Researcher: The target is a DUF448 domain-containing protein from Campylobacterota: MKKRVPIRMCIVCQKRELQNSLIRVQKRENKAVLYSGEGRSFYLCKACLSGKHISNIISGRMKIDKRSVEVLLKELSSNVED

The starting antibody Fv, its heavy chain (HC) and light chain (LC) each numbered sequentially, is: VH: QVQLQQWGAGLLKPSETLSLTCAVYGVSISDDDWYWIRQPPGKGLEWIGEIYDDEDANYNPSLKSRVTISVDTSKNQFSLKLSSVTAADTAVYYCARANFLRGGPAQVAIDIWGQGTMVTVSS VL: DIQMTQSPSSLSASVGDRVTITCRASQSISSRLNWYQQKPGKAPKLLIYAASSLQSGVPSRFSGSGSGTDFTLTISSLQPEDFATYYCQQSNSNPETFGQGTKLEIK

Predicted structure:
């Protein structure tokens, strides 16, 4: 029997969603990067990628360099629209 | 049968750190999410925070600066630390299991609770 | 934070009565609403999850309904063991929050 999909929280809107419906990200050294398969992670819902001030919210809540967050968000927004 | 057994010091002085431990029996701690919840005497319930199977934690914003939840997978235990306590932190503290529900929308419920630990912070 | 408001705060009823307790969320939580029963000196016990699903081992006289912001717990025929405090709880968003409770007393 396959393991149940956990419920996780979007770091921006704090709504709970299925883990596999969220974008999984991690902090590496002060930068935001896509999850690599191990280590602590956090999550973003796709709807929040287009929200206002999300880089500030992520940077503040995760203590990550805001510029790194902006770069990742730009890349993620490009991929989601594709 | 899943059971939770909790322990820790029940009497603290102001400014001390509250430290509680919850042992999990009947299931691997890696299979579910785990909560801490508290209830001041004669009052309602307050969610303190959660810890996931990958050891990420989320906390109630009202407590975030003072709270840490940790897991020890080798002992099948998870713990709560709450620093700089005051009389306002006097409560019964519960550890609990968050059970996932499949399908949409995403659903979580607290189906197993520890026995509770009364923590009193002297004034 | 999503505020959960229960009504009434307390009520008195007799064995055999039908009882209705309501819970209102300050914003939509879809069906992400749970109900708990708590007796003095004991941990809460899950009754209803996902607004209307009955937890295993809970008597069928308990039922839940609602979605969005307005939710109801119903006990169709009160039994002596049902006198307790009842809490609703939303699991839609962090922090998860509980209603202030409804104390159900024997008349």
């Amino acid at each position: 029997m396959k393991k149940r999909v956990p419920i996780r929280m979007c770091i921006v809107c704090q709504k709970r969603e299925l883990q596999n419906s969220l974008i999984r990200v991690q902090k590496r050294e002060n930068k935001a990067v896509l999850y690599s398969g191990e280590g602590r992670s956090f999550y973003l819902c796709k709807a929040c990628l287009s929200g206002k001030h999300i880089s500030n919210i992520i940077s503040g809540r995760m203590k990550i360099d805001k510029r790194s967050v902006e770069v990742l968000l730009k890349e993620l927004s490009s991929n989601v629209e594709d | 049968q899943v059971q939770l057994q909790q322990w820790g010091a029940g009497l603290l002085k102001p400014s001390e750190t509250l430290s509680l431990t919850c042992a999990v029996y009947g299931v691997s701690i890696s299979d579910d999410d785990w909560y801490w919840i508290r209830q001041p005497p004669g009052k309602g319930l307050e969610w303190i925070g959660e810890i996931y199977d990958d050891e990420d934690a989320n906390y109630n914003p009202s407590l975030k600066s003072r709270v840490t939840i940790s897991v020890d997978t080798s002992k099948n235990q998870f713990s709560l630390k709450l620093s700089s306590v005051t009389a306002a932190d006097t409560a019964v503290y519960y550890c609990a299991r968050a059970n996932f529900l499949r399908g949409g929308p995403a659903q979580v419920a607290i189906d197993i609770w520890g026995q509770g630990t009364m923590v009193t912070v002297s004034s | 934070d999503i505020q959960m408001t229960q009504s009434p705060s307390s009520l008195s009823a007799s064995v055999g009565d039908r009882v209705t307790i309501t819970c209102r969320a300050s914003q939509s939580i879809s069906s992400r609403l749970n109900w708990y029963q708590q007796k003095p000196g004991k941990a809460p016990k899950l009754l209803i999850y996902a607004a209307s699903s009955l937890q295993s081992g809970v008597p069928s006289r308990f039922s839940g309904s609602g979605s969005g912001t307005d939710f109801t717990l119903t006990i169709s025929s009160l039994q002596p063991e049902d006198f307790a405090t009842y809490y609703c709880q939303q699991s839609n968003s962090n922090p998860e929050t509980f209603g202030q409770g409804t104390k159900l007393e024997i008349k």

Modeller: Every structure and binding outcome here is computed, and none comes from measurement.

Researcher: The first round is HC Y52M, in CDR-H2, where the tyrosine packs against target R8. If I dropped it from the panel, would I miss a better binder?

Modeller: Yes, keep it; it is predicted to bind better and becomes the working design. Methionine still rests on R8 and adds a hydrogen bond involving the backbone with target R40. Nearby, HC D54 gains a salt bridge to R8 and hydrogen bonds to target Q19 and S41. The flexible side chain may let the loop settle differently.

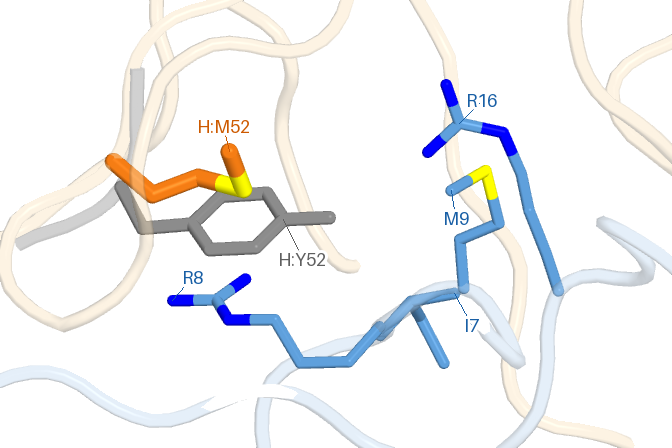
HC Y52M near target I7, R8, M9 and R16, with the old side chain gray, the new one orange and target residues blue. Dashes in these pictures mark polar contacts in a single prediction; some don't hold up in repeat predictions, and the text doesn't count them.

Researcher: HC Y35 grazes target R16, while HC F100, in CDR-H3, packs on target P6 and I7 and makes a backbone hydrogen bond with R4. Would Y35L with F100E count as affinity-maturing?

Modeller: No, predicted affinity erodes sharply, and no reliable bound arrangement emerges. Glutamate is probably a poor partner for nonpolar P6 and I7, though Y35L may contribute too.

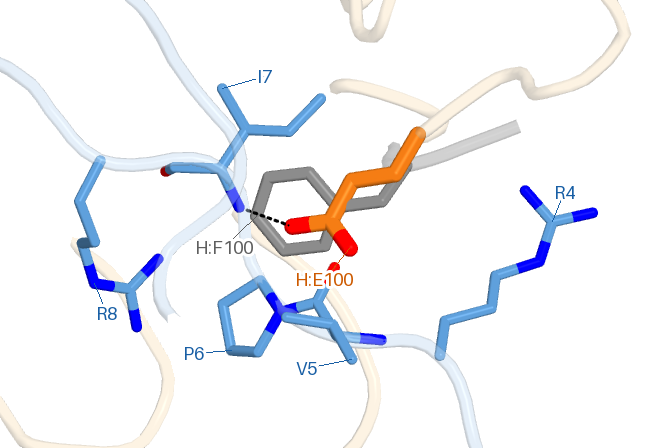
HC F100E with target R4 through R8.

Researcher: What's the verdict on HC F100K with LC R32F? That CDR-L1 arginine sits near target K15, forms a salt bridge with E17 and hydrogen-bonds to the R16 backbone.

Modeller: Unfavourable, with much weaker predicted binding and no dependable pose. Lysine brings positive charge to an already basic stretch, and phenylalanine cannot pair with E17. Either could be responsible.

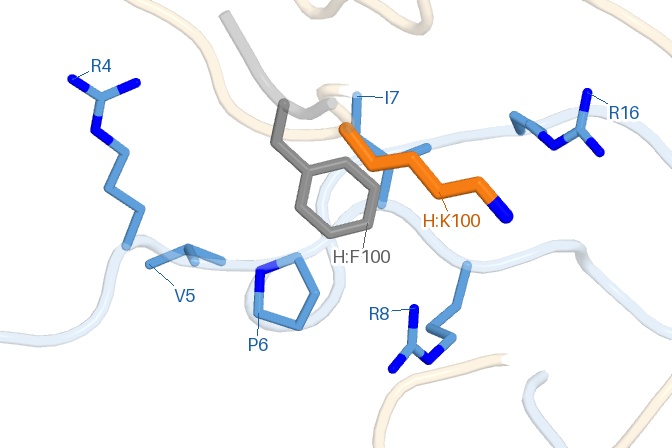
HC F100K with target R4 through R8 and R16.

Researcher: HC M52 contacts target R8 and R40. HC D54 forms salt bridges with target R8 and R24 and hydrogen bonds with Q19, S41 and Y43. How does M52Y with D54S alter the interaction?

Modeller: The predicted interaction is enhanced, making this the working design. Tyrosine packs on R8 without the R40 bond, and serine has no lasting contact. However, HC D53 and D56 gain salt bridges to R24, and HC E55 moves from target Y43 to G39. With tyrosine restored, D54S alone separates this design from the start. Thinning a crowded acidic run may let the remaining carboxylates position themselves better.

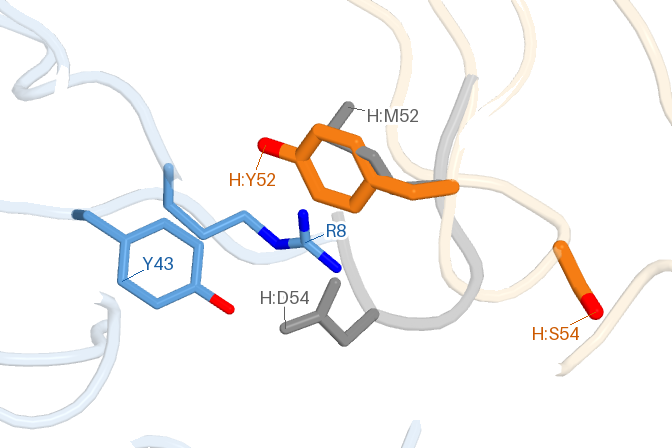
HC D54S and M52Y with target R8 and Y43.

Researcher: HC L101, in CDR-H3, only brushes target R4. Would skipping L101K cost me a better binder?

Modeller: No, drop it; predicted binding declines steeply, and the antibody finds no convincing placement. So faint a contact explains little, but a lysine near R4 may be repelled.

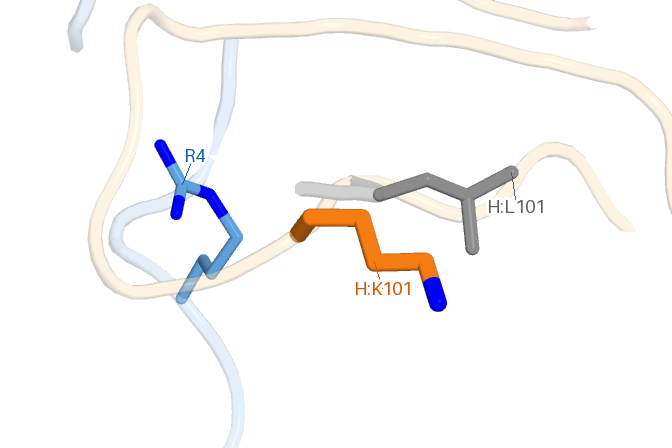
HC L101K beside target R4.

Researcher: HC R97, at the base of CDR-H3, has no stable target contact, and HC F100 lies against target P6 and I7. Does R97Y with F100E mature affinity?

Modeller: No, computed affinity falls a long way, leaving the pose uncertain. Losing the phenylalanine's packing is again plausible, though R97 might also support the loop's shape.

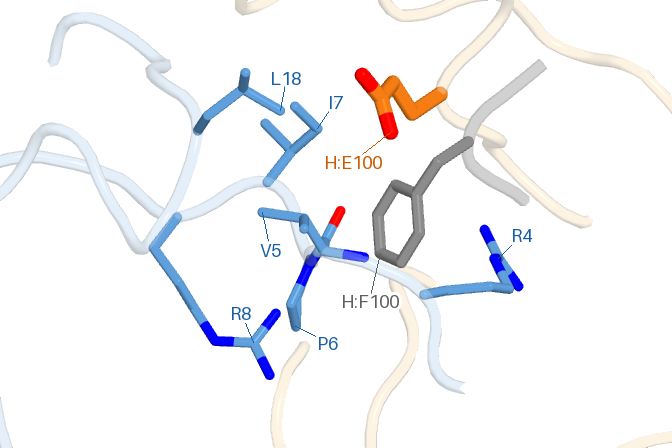
HC F100E with target R4 through R8 and L18.

Researcher: What's the verdict on LC R32Y alone, replacing the arginine that holds target E17 and the R16 backbone?

Modeller: Strongly unfavourable in the prediction, with no trustworthy complex. This mutation is enough by itself. Tyrosine would remove the like charge beside target K15, but the salt bridge and backbone bond apparently matter more.

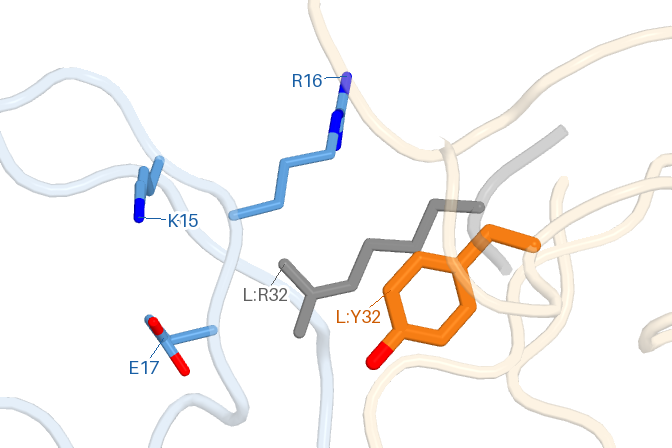
LC R32Y with target K15, R16 and E17.

Researcher: HC D31, in CDR-H1, skims target K3. HC D56 forms salt bridges with target R24 and R40, and both packs against and hydrogen-bonds to S41. What do D31N and D56A do to the interaction?

Modeller: The modelled interaction is greatly diminished, and the binding geometry is unresolved. Both remove negative charge facing a basic surface. D56 has more contacts to lose, so I suspect it, but neither change is isolated.

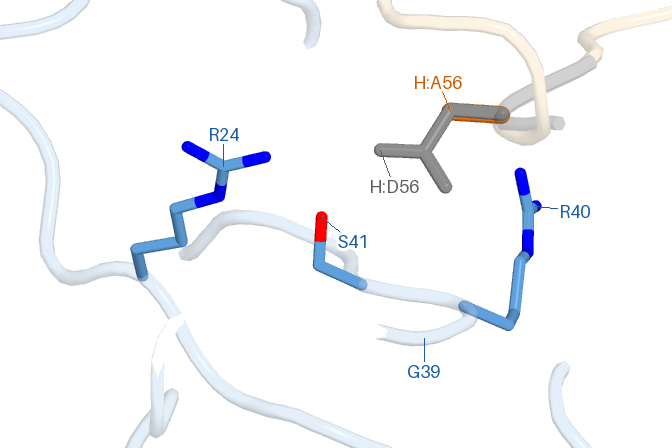
HC D56A with target R24, G39, R40 and S41.

Researcher: HC D32 makes no persistent target contact, and HC Y52 leans on target R8. I'm tempted to leave out D32L with Y52W. Would I miss an improvement?

Modeller: No, binding is predicted to be far weaker, without a credible pose. Tryptophan may be too bulky beside R8, or leucine may unsettle CDR-H1.

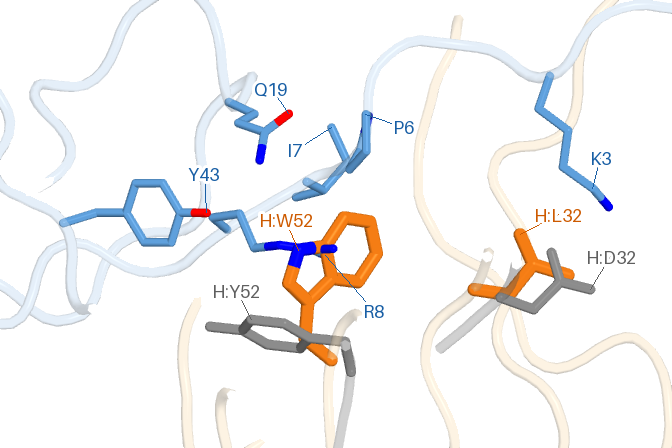
HC Y52W and D32L with target K3, P6, I7, R8, Q19 and Y43.

Researcher: Would HC Y52H with P105H be affinity-maturing? The tyrosine packs on target R8, and the CDR-H3 proline lightly touches target R4.

Modeller: No, expected affinity drops heavily, and the docking is unclear. Histidine offers R8 a smaller, more polar surface, while replacing proline could loosen CDR-H3.

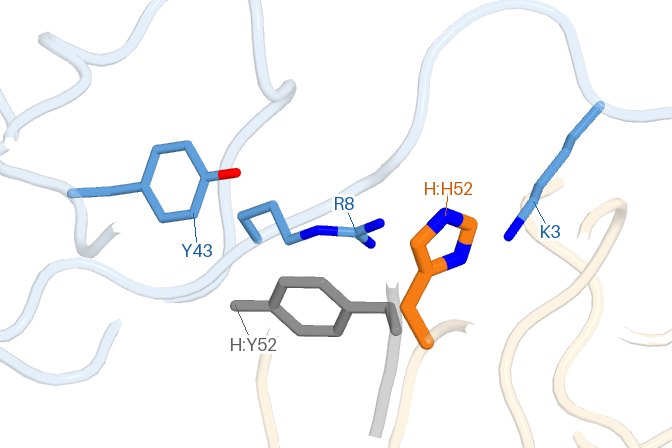
HC Y52H with target K3, R8 and Y43.

Researcher: HC A57 has a backbone hydrogen bond with target R40. LC N94, in CDR-L3, packs on target M9, hydrogen-bonds to R16 and pairs backbone to backbone with Q14. What's the verdict on A57T with N94F?

Modeller: Favourable: predicted binding improves, and both join the working design. Threonine keeps the R40 bond. Phenylalanine keeps the backbone pairing and packs on Q14 as well as M9. The hydrogen bond to R16 goes, as does LC E96's packing on R16, though their salt bridge remains. A ring against methionine could outweigh those losses, but threonine's share is unknown.

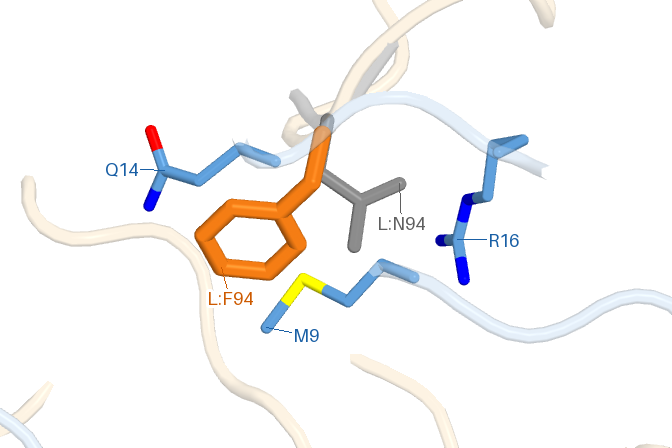
LC N94F with target M9, Q14 and R16.

Researcher: HC D32 still lacks a steady partner, and HC F100 contacts target R4, P6 and I7. How does D32K with F100E change the interaction?

Modeller: It is predicted to be much diminished, with no settled binding mode. F100E has now fared badly with different companions, which casts suspicion on it, although D32K also adds positive charge against a basic target.

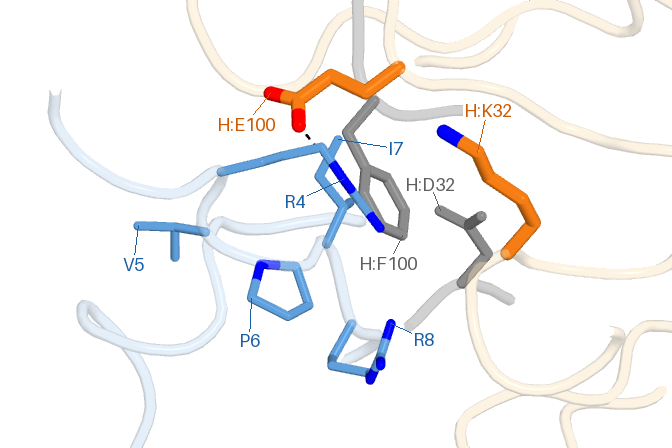
HC F100E and D32K with target R4 through R8.

Researcher: HC V108, in CDR-H3, packs on target I7, and LC R32 pairs with target E17. Would dropping HC V108M with LC R32Y mean missing a better binder?

Modeller: No, computed binding declines severely, and the complex is poorly defined. R32Y was already damaging alone, so we learn only that methionine does not rescue it.

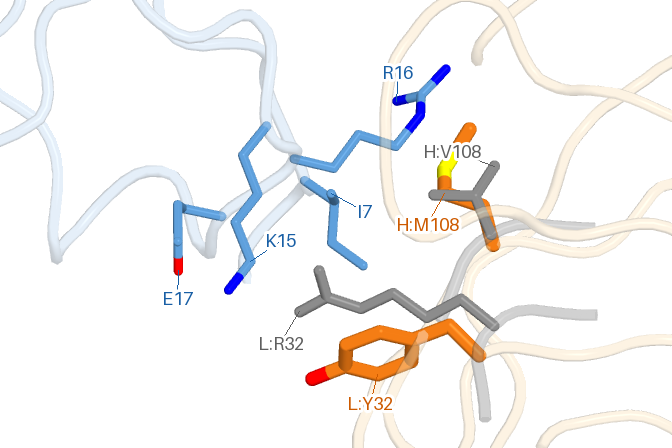
LC R32Y and HC V108M with target I7, K15, R16 and E17.

Researcher: At those same contacts with target I7 and E17, would HC V108F with LC R32W mature affinity?

Modeller: No, modelled affinity erodes badly, and no pose stands out. Like the other aromatics tried at LC 32, tryptophan cannot replace the salt bridge. Phenylalanine might also crowd I7.

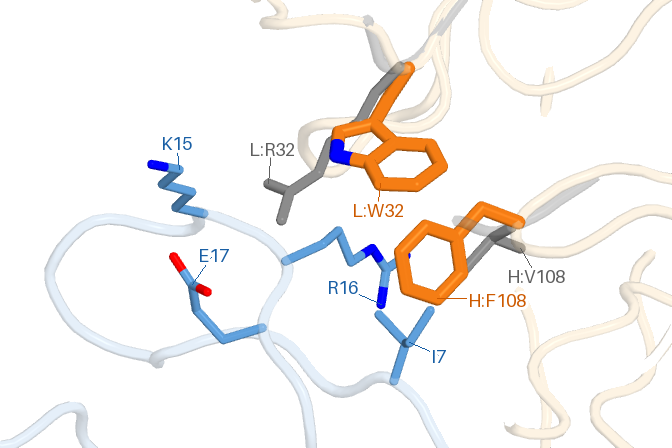
LC R32W and HC V108F with target I7, K15, R16 and E17.

Researcher: HC F100 covers target P6 and I7 and bonds to R4, while HC A106 packs on target I7 and L18. Your verdict on F100A with A106L?

Modeller: Unfavourable, with far weaker predicted binding. Alanine retains I7 but loses P6 and the R4 bond, while leucine reaches no new partners. LC R32 moves away from target K15, to no evident benefit. Since alanine adds no charge, losing the ring may be a problem common to all the F100 variants, though leucine could also fit poorly.

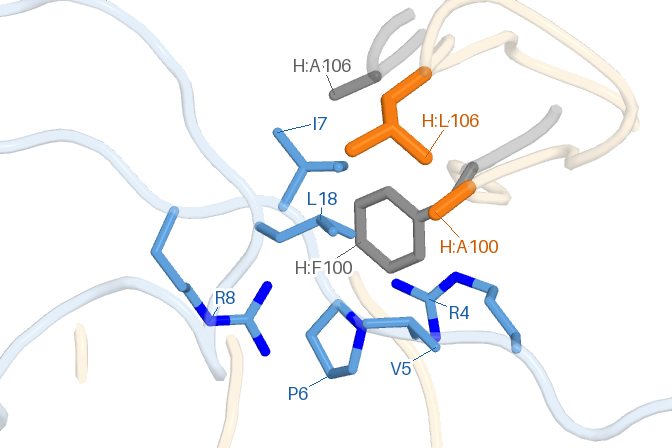
HC F100A and A106L with target R4 through R8 and L18.

Researcher: HC V108 rests on target I7, and LC S93 has only glancing contact with target Q14, K15 and R16. How does HC V108A with LC S93D affect the interaction?

Modeller: The computed interaction is greatly diminished. Aspartate gains packing and a salt bridge with K15, LC R32 leaves that lysine's vicinity, and HC E55 packs on target R40. But alanine hardly reaches I7, HC D53 loses its salt bridge to target R8, and HC T57 loses its R40 bond. The new charge pair apparently cannot offset a looser heavy-chain fit, whichever mutation causes it.

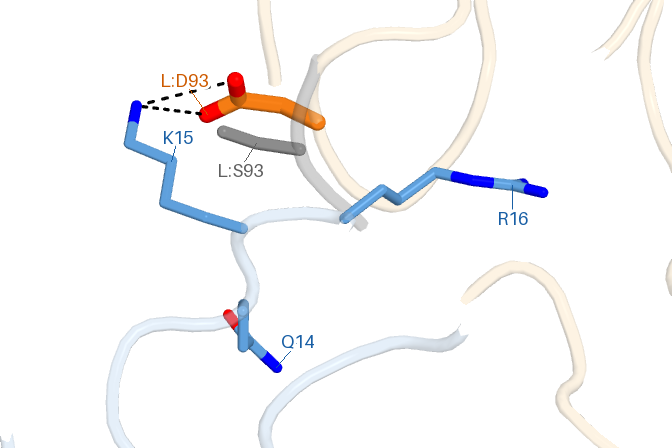
LC S93D with target Q14, K15 and R16.

Researcher: HC Y52 packs on target R8, and HC T57 has its backbone bond with target R40. Would I lose a better binder by setting aside Y52S with T57D?

Modeller: No, expected binding falls drastically, with no believable placement. Serine is probably too small to cover R8, and aspartate may overcrowd an already acidic loop.

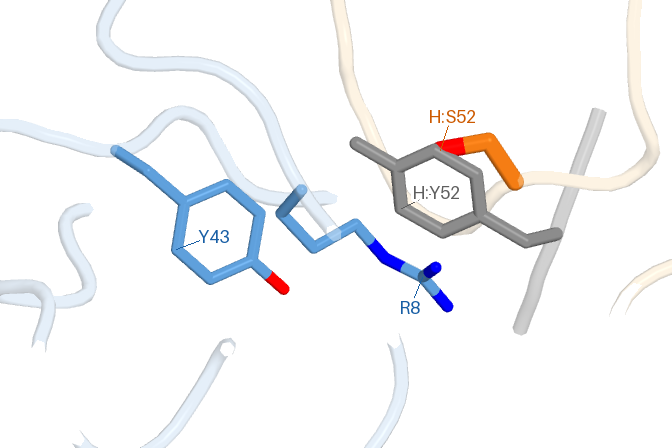
HC Y52S with target R8 and Y43.

Researcher: HC Y35 just brushes target R16, and HC Y52 sits against target R8. Is Y35A with Y52Q affinity-maturing?

Modeller: No, predicted affinity is much lower. Glutamine still packs on R8 and adds a hydrogen bond to the target I7 backbone, while alanine makes no lasting contact. HC D56 loses its salt bridge to target R24, and HC N58 comes off target M9. Either mutation might shift CDR-H2 enough to outweigh the added bond.

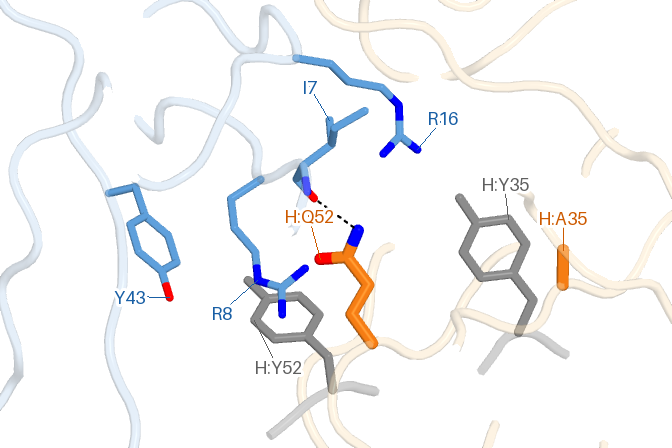
HC Y52Q and Y35A with target I7, R8, R16 and Y43.

Researcher: Which design comes out best overall?

Modeller: The one carrying HC D54S, HC A57T and LC N94F. It is predicted to bind far better than the start, with moderate confidence in its interface. Its sequence is: VH: QVQLQQWGAGLLKPSETLSLTCAVYGVSISDDDWYWIRQPPGKGLEWIGEIYDSEDTNYNPSLKSRVTISVDTSKNQFSLKLSSVTAADTAVYYCARANFLRGGPAQVAIDIWGQGTMVTVSS VL: DIQMTQSPSSLSASVGDRVTITCRASQSISSRLNWYQQKPGKAPKLLIYAASSLQSGVPSRFSGSGSGTDFTLTISSLQPEDFATYYCQQSNSFPETFGQGTKLEIK

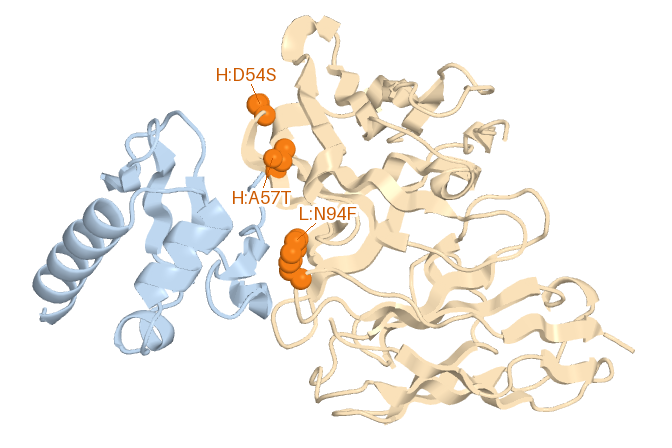
The whole final complex, target pale blue and binder pale orange, with side chains that differ from the start as orange spheres.

Researcher: What does this target want from a binder?

Modeller: The predictions favour well-placed acids facing its arginines: HC D33 and D53 for target R8, HC D53 and D56 for R24, and HC E50 and LC E96 for R16. More acid is not automatically better, since serine is preferred to aspartate at HC 54. Target E17 calls for the opposite charge, supplied by LC R32.

They also favour nonpolar packing: HC F100 on target P6 and I7, small HC A106 and V108 around I7, and LC F94 on M9 and Q14, an improvement seen only together with HC T57. At HC 52, tyrosine or methionine suits target R8.

Avoid aromatics at LC 32 and lysine at HC 101, where single mutations give the clearest evidence. On evidence from paired mutations, also avoid charging or shrinking HC F100, removing HC D56, or putting tryptophan or smaller polar residues at HC 52.